# An antibody against the helical face of XisI

The surface we are looking at belongs to XisI, a bacterial protein. It is mostly helical, with loops along its edge, and it mixes charged side chains with patches of exposed carbon. Our binder was an antibody Fv, with residues numbered sequentially along VH and VL.

The target: MEGMNYPELVKTVLARHTEYHASKGTEKELIFDCERNSYLVVHVGWENNERAYGTIIHVDIRDGKIWIQRDFTEEGVASELVDLGVPKTDIVLGFKPPYMRQFTDFASV

The starting antibody: VH: QVQLVQSGAEVKKPGASVKVSCKAFGYTFTDSVMHWVRQAPGQGLEWVGWIIPEDGDTRYAQKFQGRVTMTRDTSISTAYMELSRLRSDDTAVYYCARGNLRKLKALDSWGQGTMVTVSS VL: DIQMTQSPSSVSASVGDRVTIACQASQYILLLLNWYQQRPGKAPQLLIYAASVLQSGVPSRFSGSGSGTDFTLTINSLQPEDFATYYCQQTDSSPLTFGGGTKLEIK

Each round made a change to the parent, the best design up to that point. Every structure and every shift in binding came from computation, and none was measured at the bench.

## The helices and their flanking loops

We begin in CDR-L1 with VL L31V. Leu31 lay against the target's Glu8, Leu9 and Thr12, and its backbone hydrogen-bonded to Thr12. Predicted affinity was far lower, and the variant could not be placed reliably on the target. Valine is also hydrophobic, but it is shorter and probably could not reach the same surface.

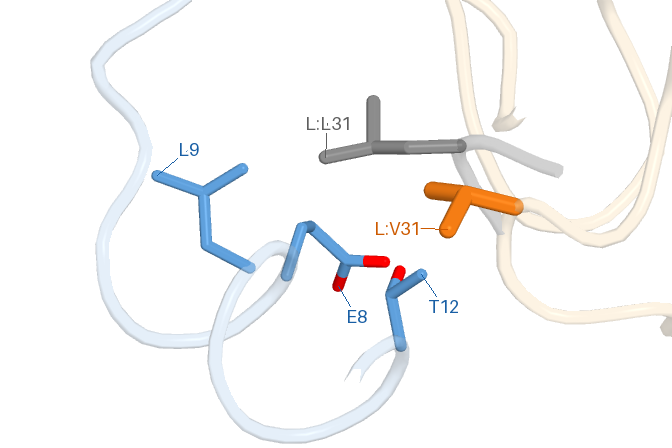
VL L31V, with the old side chain gray, the new one orange, and target Glu8, Leu9 and Thr12 blue. The close-ups each come from a single predicted structure, whose polar contacts are dashed; only those that persist from model to model count as bonds in the text.

Over in CDR-H3, VH R102Y replaced an arginine that hydrogen-bonded to target Ser79 and formed a salt bridge with Asp83. Predicted affinity came out lower, with no dependable model of the complex. Tyrosine can donate a hydrogen bond, but it has no positive charge to pair with aspartate, which may explain the loss.

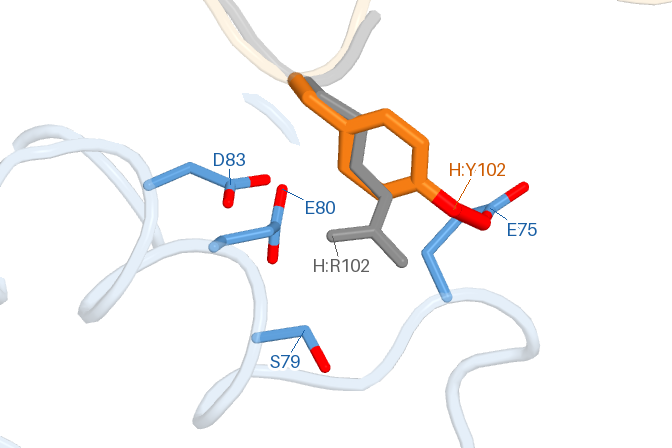
VH R102Y beside target Glu75, Ser79, Glu80 and Asp83.

VH D55Y altered a CDR-H2 aspartate that made no consistent contact with the target. The variant had lower predicted affinity than the parent. Its placement was uncertain, and the contacts did not explain the drop.

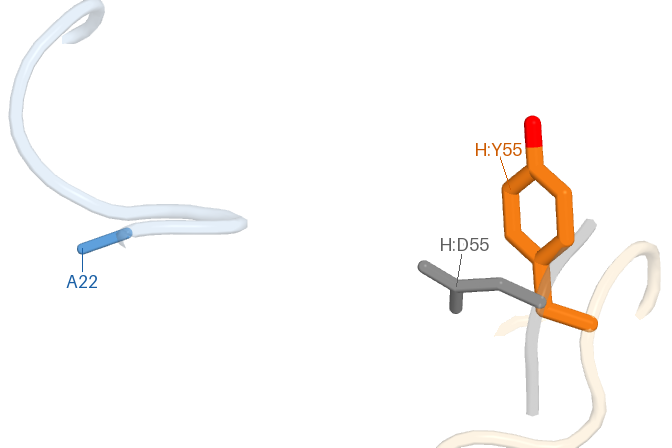
VH D55Y shown with target Ala22.

Back in CDR-L1, VL L32A shortened a leucine that rested on target Thr12. Predicted affinity was lower, and no clear binding arrangement emerged. Threonine offers a methyl group to pack against, and alanine was presumably too small to cover it.

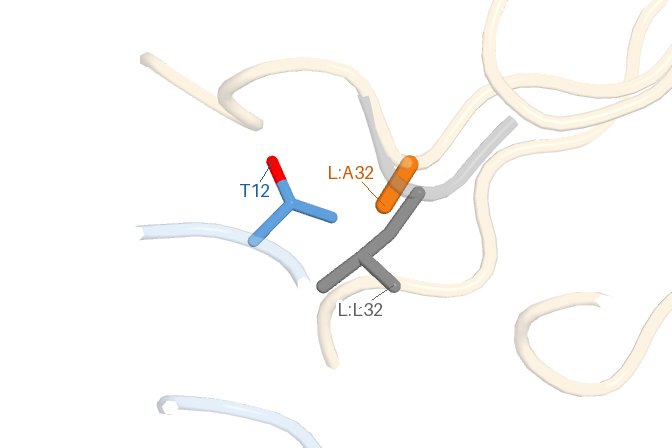
VL L32A next to target Thr12.

The next round, VH R102K, put lysine in place of the arginine that engaged target Ser79 and Asp83. This gave lower predicted affinity and left the new contacts unclear. Charge alone was apparently insufficient: arginine reaches farther, and its flat guanidinium group can donate hydrogen bonds across a wider span.

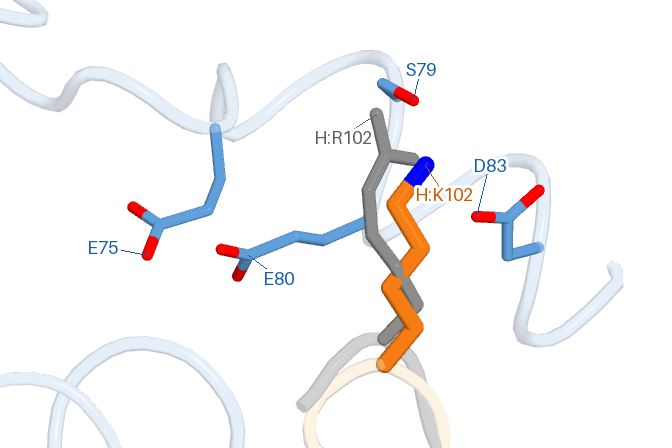
VH R102K with target Glu75, Ser79, Glu80 and Asp83.

## The light chain around target Thr12

VL L30R brought a charge to a position where leucine leaned on target Lys11 and Thr12. Predicted affinity fell far below the parent's. There was no trustworthy structure to inspect, but arginine may have both spoiled the nonpolar packing and been repelled by the lysine.

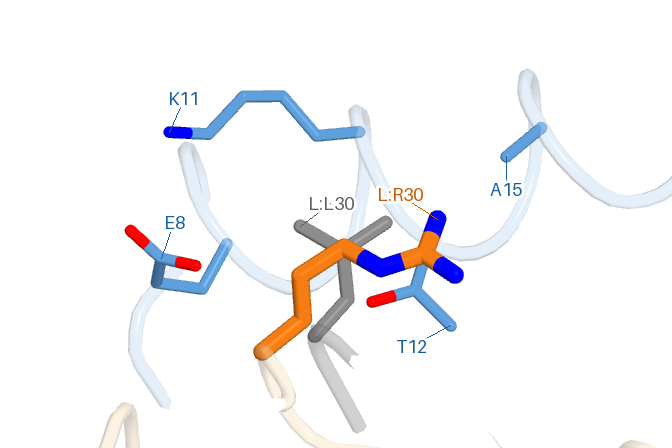
VL L30R alongside target Glu8, Lys11, Thr12 and Ala15.

With VL L32Y, the leucine on target Thr12 became an aromatic residue. The result was lower predicted affinity and an unresolved binding geometry. Since alanine had also cost something here, the position seemed to prefer leucine's size and shape to either a stub or a broad ring.

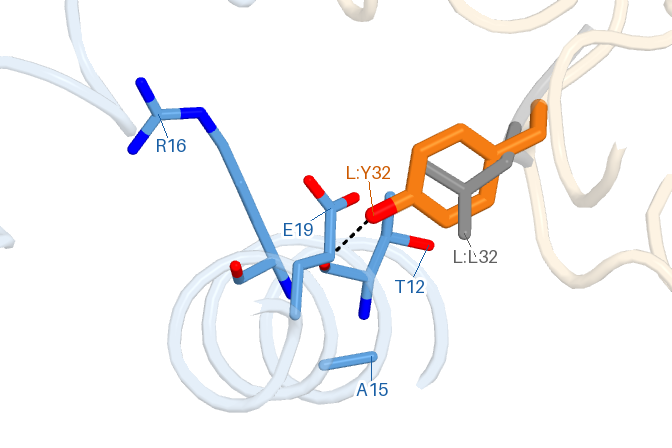
VL L32Y with target Thr12, Ala15, Arg16 and Glu19.

VL L31W put the largest side chain where leucine met target Glu8, Leu9 and Thr12. Predicted affinity was much lower, and the antibody found no convincing position. The indole probably crowded the helix, perhaps pulling the backbone hydrogen bond apart too. Taken with valine, this suggested a closely fitted site.

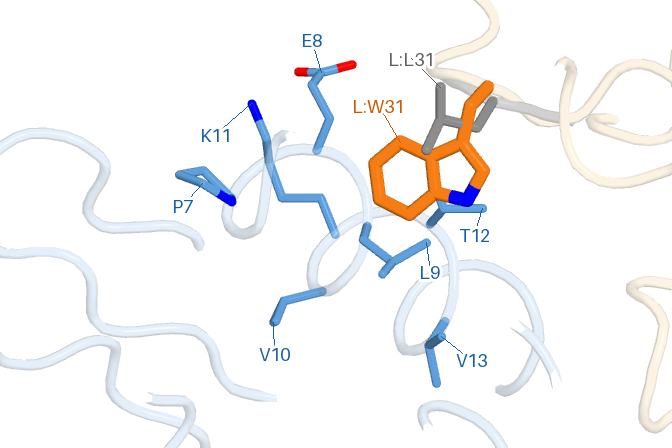
VL L31W laid onto the parent's pose, with target residues Pro7 through Val13.

In CDR-L3, VL S94Q lengthened a serine that only grazed target Glu19. Predicted affinity was essentially unchanged, and the parent was kept. The glutamine found no lasting partner. Elsewhere, the model lost the hydrogen bonds from the VH Leu101 backbone to target Arg16 and from VL Tyr49 to the target Asp83 backbone, along with the contact between VL Val53 and target Leu84. Those interactions may have contributed little.

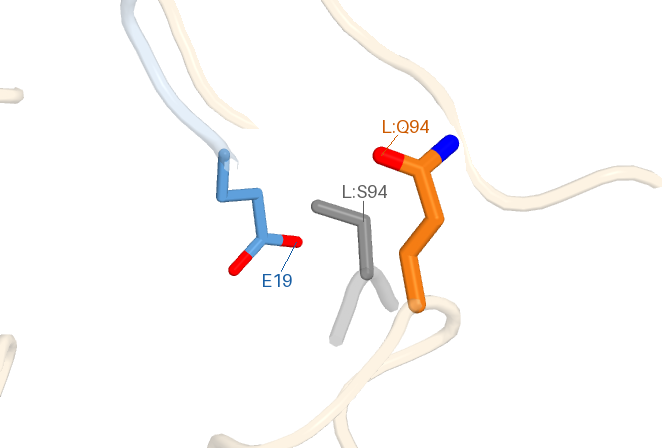
VL S94Q shown with target Glu19.

VL L30Q exchanged the leucine on target Lys11 and Thr12 for a neutral, polar residue. Far lower predicted affinity followed, without a reliable complex. Recall the arginine here: repulsion could not account for both results. The likelier common cause was the loss of hydrophobic contact with the lysine's carbon chain and the threonine's methyl group.

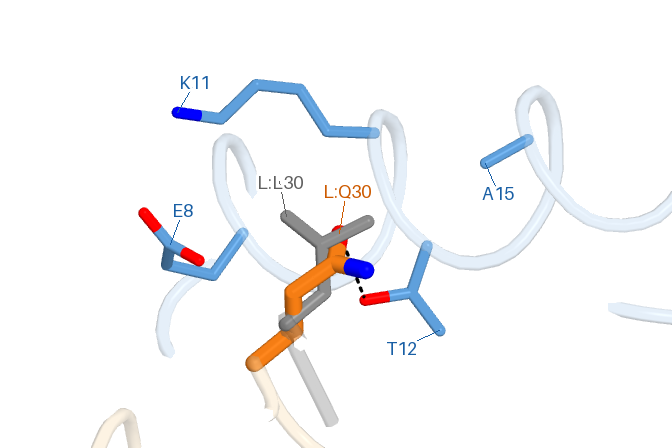
VL L30Q beside target Glu8, Lys11, Thr12 and Ala15.

## The patch between target Thr12 and Leu84

VH L104I changed a CDR-H3 leucine that nestled among target Thr12, Arg16 and Leu84, spanning two helices. Predicted affinity was lower, and the isoleucine's contacts could not be established. The two residues are isomers, so shape was the probable cause: isoleucine branches right beside the backbone, leucine one carbon farther out.

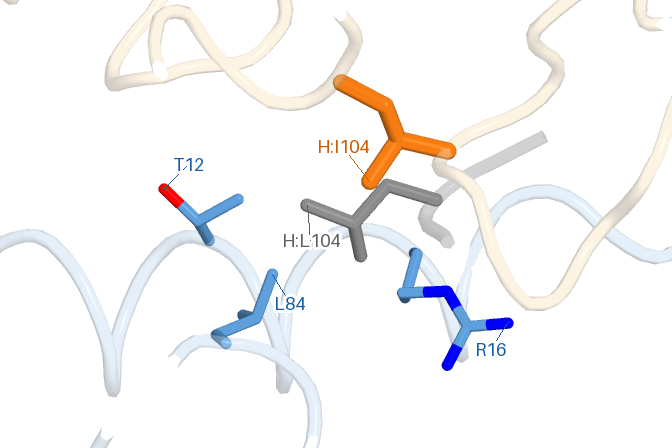
VH L104I among target Thr12, Arg16 and Leu84.

VL L32P introduced proline in place of the leucine touching target Thr12. Predicted affinity dropped sharply, and the binding mode was left in doubt. Proline removes a backbone NH and restricts the chain, so it may have distorted CDR-L1 and displaced the neighboring leucines. That would fit a larger penalty than alanine or tyrosine had brought.

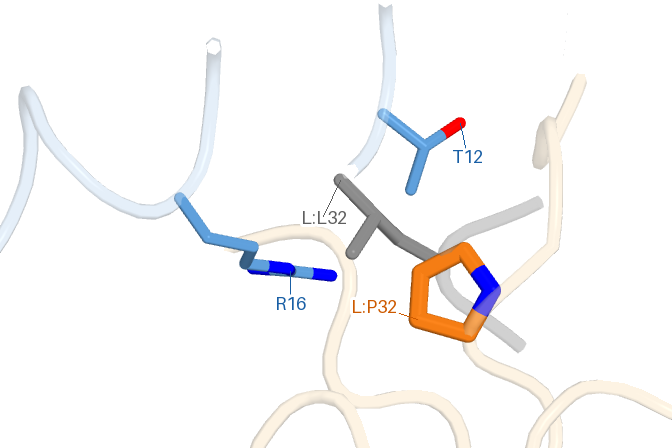
VL L32P with target Thr12 and Arg16.

In CDR-L2, VL A50R replaced an alanine that just brushed target Leu84. The variant's predicted affinity was far lower, with no credible docking. A faint contact need not mean spare room, and a long, charged side chain was probably hard to accommodate beside the target's hydrophobic Leu84 and positive Arg16.

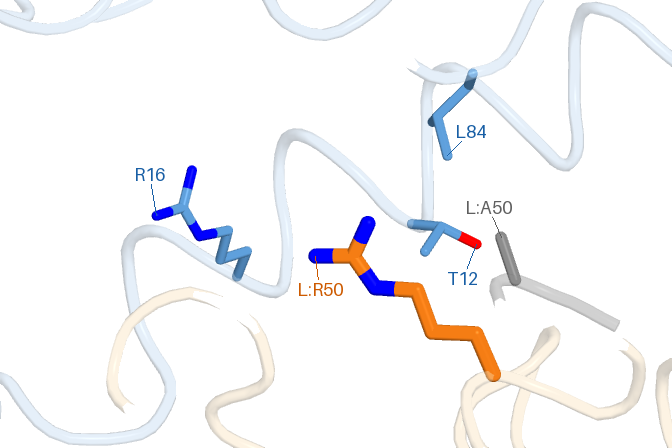
VL A50R near target Thr12, Arg16 and Leu84.

## From target Glu8 to Tyr20

VL D92R reversed the charge of a CDR-L3 aspartate that lightly touched target Glu19. Predicted affinity was higher, and this variant became the parent. Arg92 settled against target Ala15. Target Glu8 gained packing from VL Tyr28 and a hydrogen bond from VL Ser67, while VH Arg102 lost its hydrogen bond to target Ser79. The benefit plausibly came from added packing and from removing a negative charge near a glutamate.

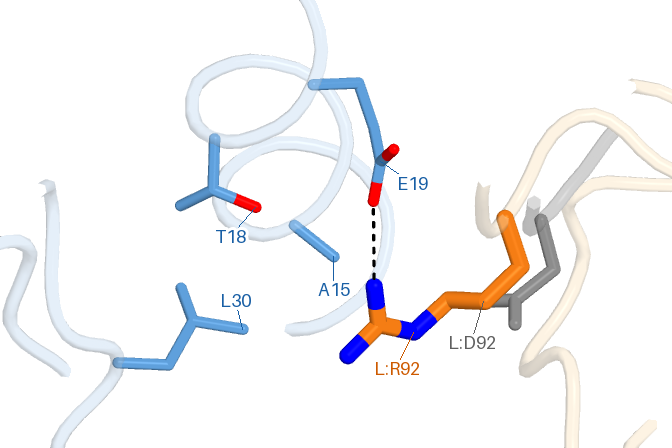
VL D92R with the target's Ala15, Thr18, Glu19 and Leu30.

On that new parent, VL Y28K replaced a CDR-L1 tyrosine that both hydrogen-bonded to target Glu8 and lay against it. Predicted affinity went lower. Despite its opposite charge, the lysine formed no stable contact. VL Ser67 also lost its bond to Glu8, and VH Ile52 its contact with target Tyr20. A rigid ring with a hydroxyl seemed to hold this glutamate better than a flexible amine could.

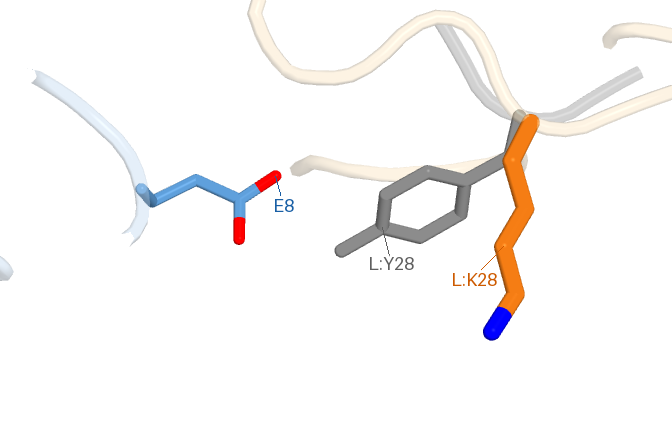
VL Y28K shown with target Glu8.

VL L31H placed an imidazole where leucine covered target Glu8, Leu9 and Thr12. Predicted affinity was much lower than the parent's, and the complex was poorly defined. Histidine is flat and polar, and, like valine and tryptophan, it probably could not reproduce leucine's fit against the helix.

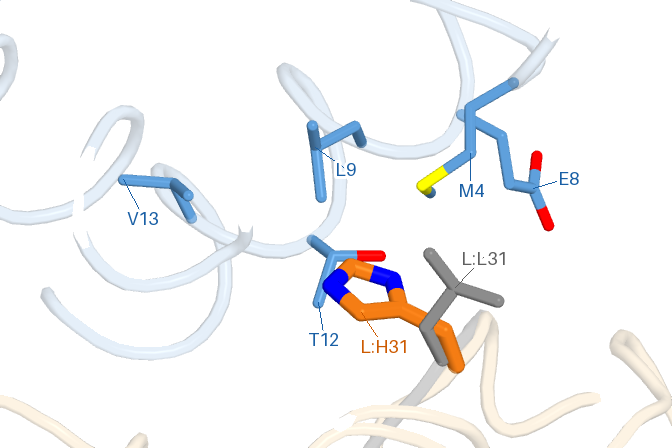
VL L31H laid onto the parent's pose, with target Met4, Glu8, Leu9, Thr12 and Val13.

In CDR-H2, VH I52R changed an isoleucine that sat against target Tyr20. Predicted affinity stayed about level, so the change was not carried forward. The arginine hydrogen-bonded to the Tyr20 backbone instead, apparently a roughly even trade of nonpolar packing for a polar contact.

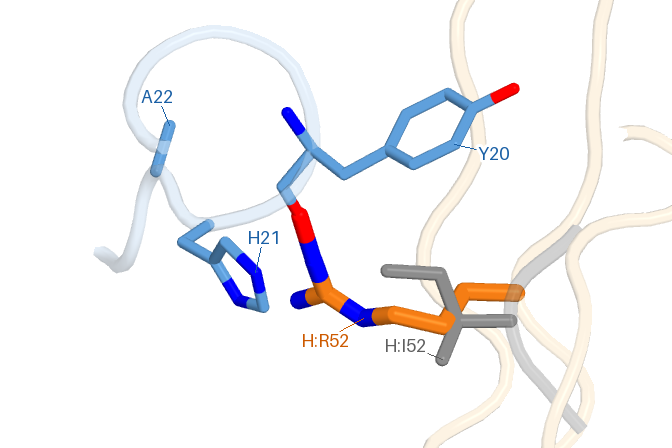
VH I52R beside target Tyr20, His21 and Ala22.

VH K105G removed a CDR-H3 side chain altogether. The lysine had formed a salt bridge with target Glu19 in the starting design, and in the parent it lay across Arg16, Glu19 and Tyr20. Predicted affinity was far higher, and the change was kept. Glycine itself scarcely reached Tyr20, so its own contacts did not explain the gain. Removing the lysine may have relieved crowding or repulsion near target Arg16, or let the loop take a more favorable shape.

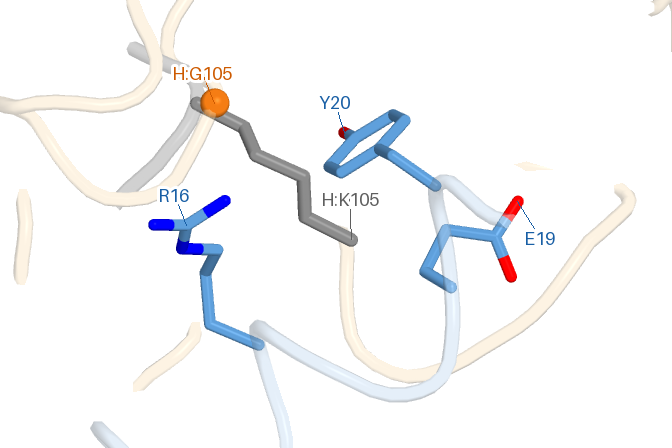
VH K105G with target Arg16, Glu19 and Tyr20.

## The interface as a whole

The best design overall carried VL D92R and VH K105G. Its predicted affinity was far higher than the starting antibody's, and its interface was modelled with confidence.

The final antibody: VH: QVQLVQSGAEVKKPGASVKVSCKAFGYTFTDSVMHWVRQAPGQGLEWVGWIIPEDGDTRYAQKFQGRVTMTRDTSISTAYMELSRLRSDDTAVYYCARGNLRKLGALDSWGQGTMVTVSS VL: DIQMTQSPSSVSASVGDRVTIACQASQYILLLLNWYQQRPGKAPQLLIYAASVLQSGVPSRFSGSGSGTDFTLTINSLQPEDFATYYCQQTRSSPLTFGGGTKLEIK

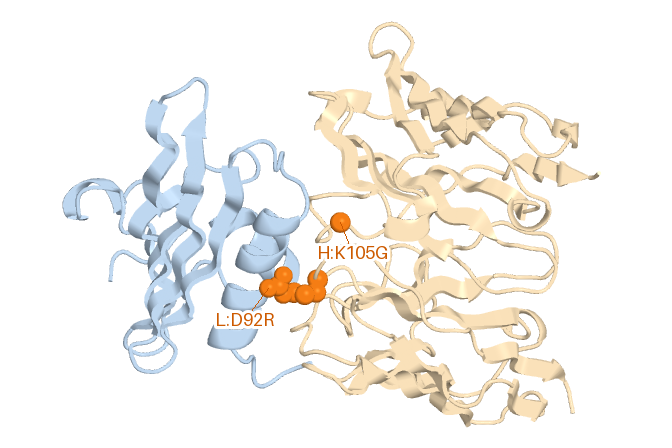
The whole final complex, with the target pale blue, the antibody pale orange, and side chains that differ from the start as orange spheres.

So what did this target want? Along the helix from its Glu8 to Thr12, the predictions favored leucine at VL positions 30, 31 and 32. Every replacement tried lowered predicted affinity, always steeply at 30 and 31. Flanking these, they favored tyrosine over lysine at VL 28, against target Glu8, and arginine over aspartate at VL 92, against target Ala15.

In VH, the predictions favored arginine at 102 to pair with target Asp83, leucine at 104 to fit against target Val13, Arg16 and Leu84, and glycine over lysine at 105. In the final model, target Tyr20 was surrounded by VH Val33, His35, Trp50, Ile52 and Leu101 and by VL Leu96, while target Glu19 took hydrogen bonds from VH Trp50 and VL Ser94. Most of those surrounding residues were never varied, so their individual importance remained untested.

The predictions argued against polar or differently shaped substitutes for those CDR-L1 leucines and VH Leu104, against proline at VL 32, and against a long, charged side chain at VL 50 or VH 105. They favored closely fitted hydrophobic contact along the helices, a largely nonpolar pocket for the target's Tyr20, and positive charge only where the side chain's shape also suited the site.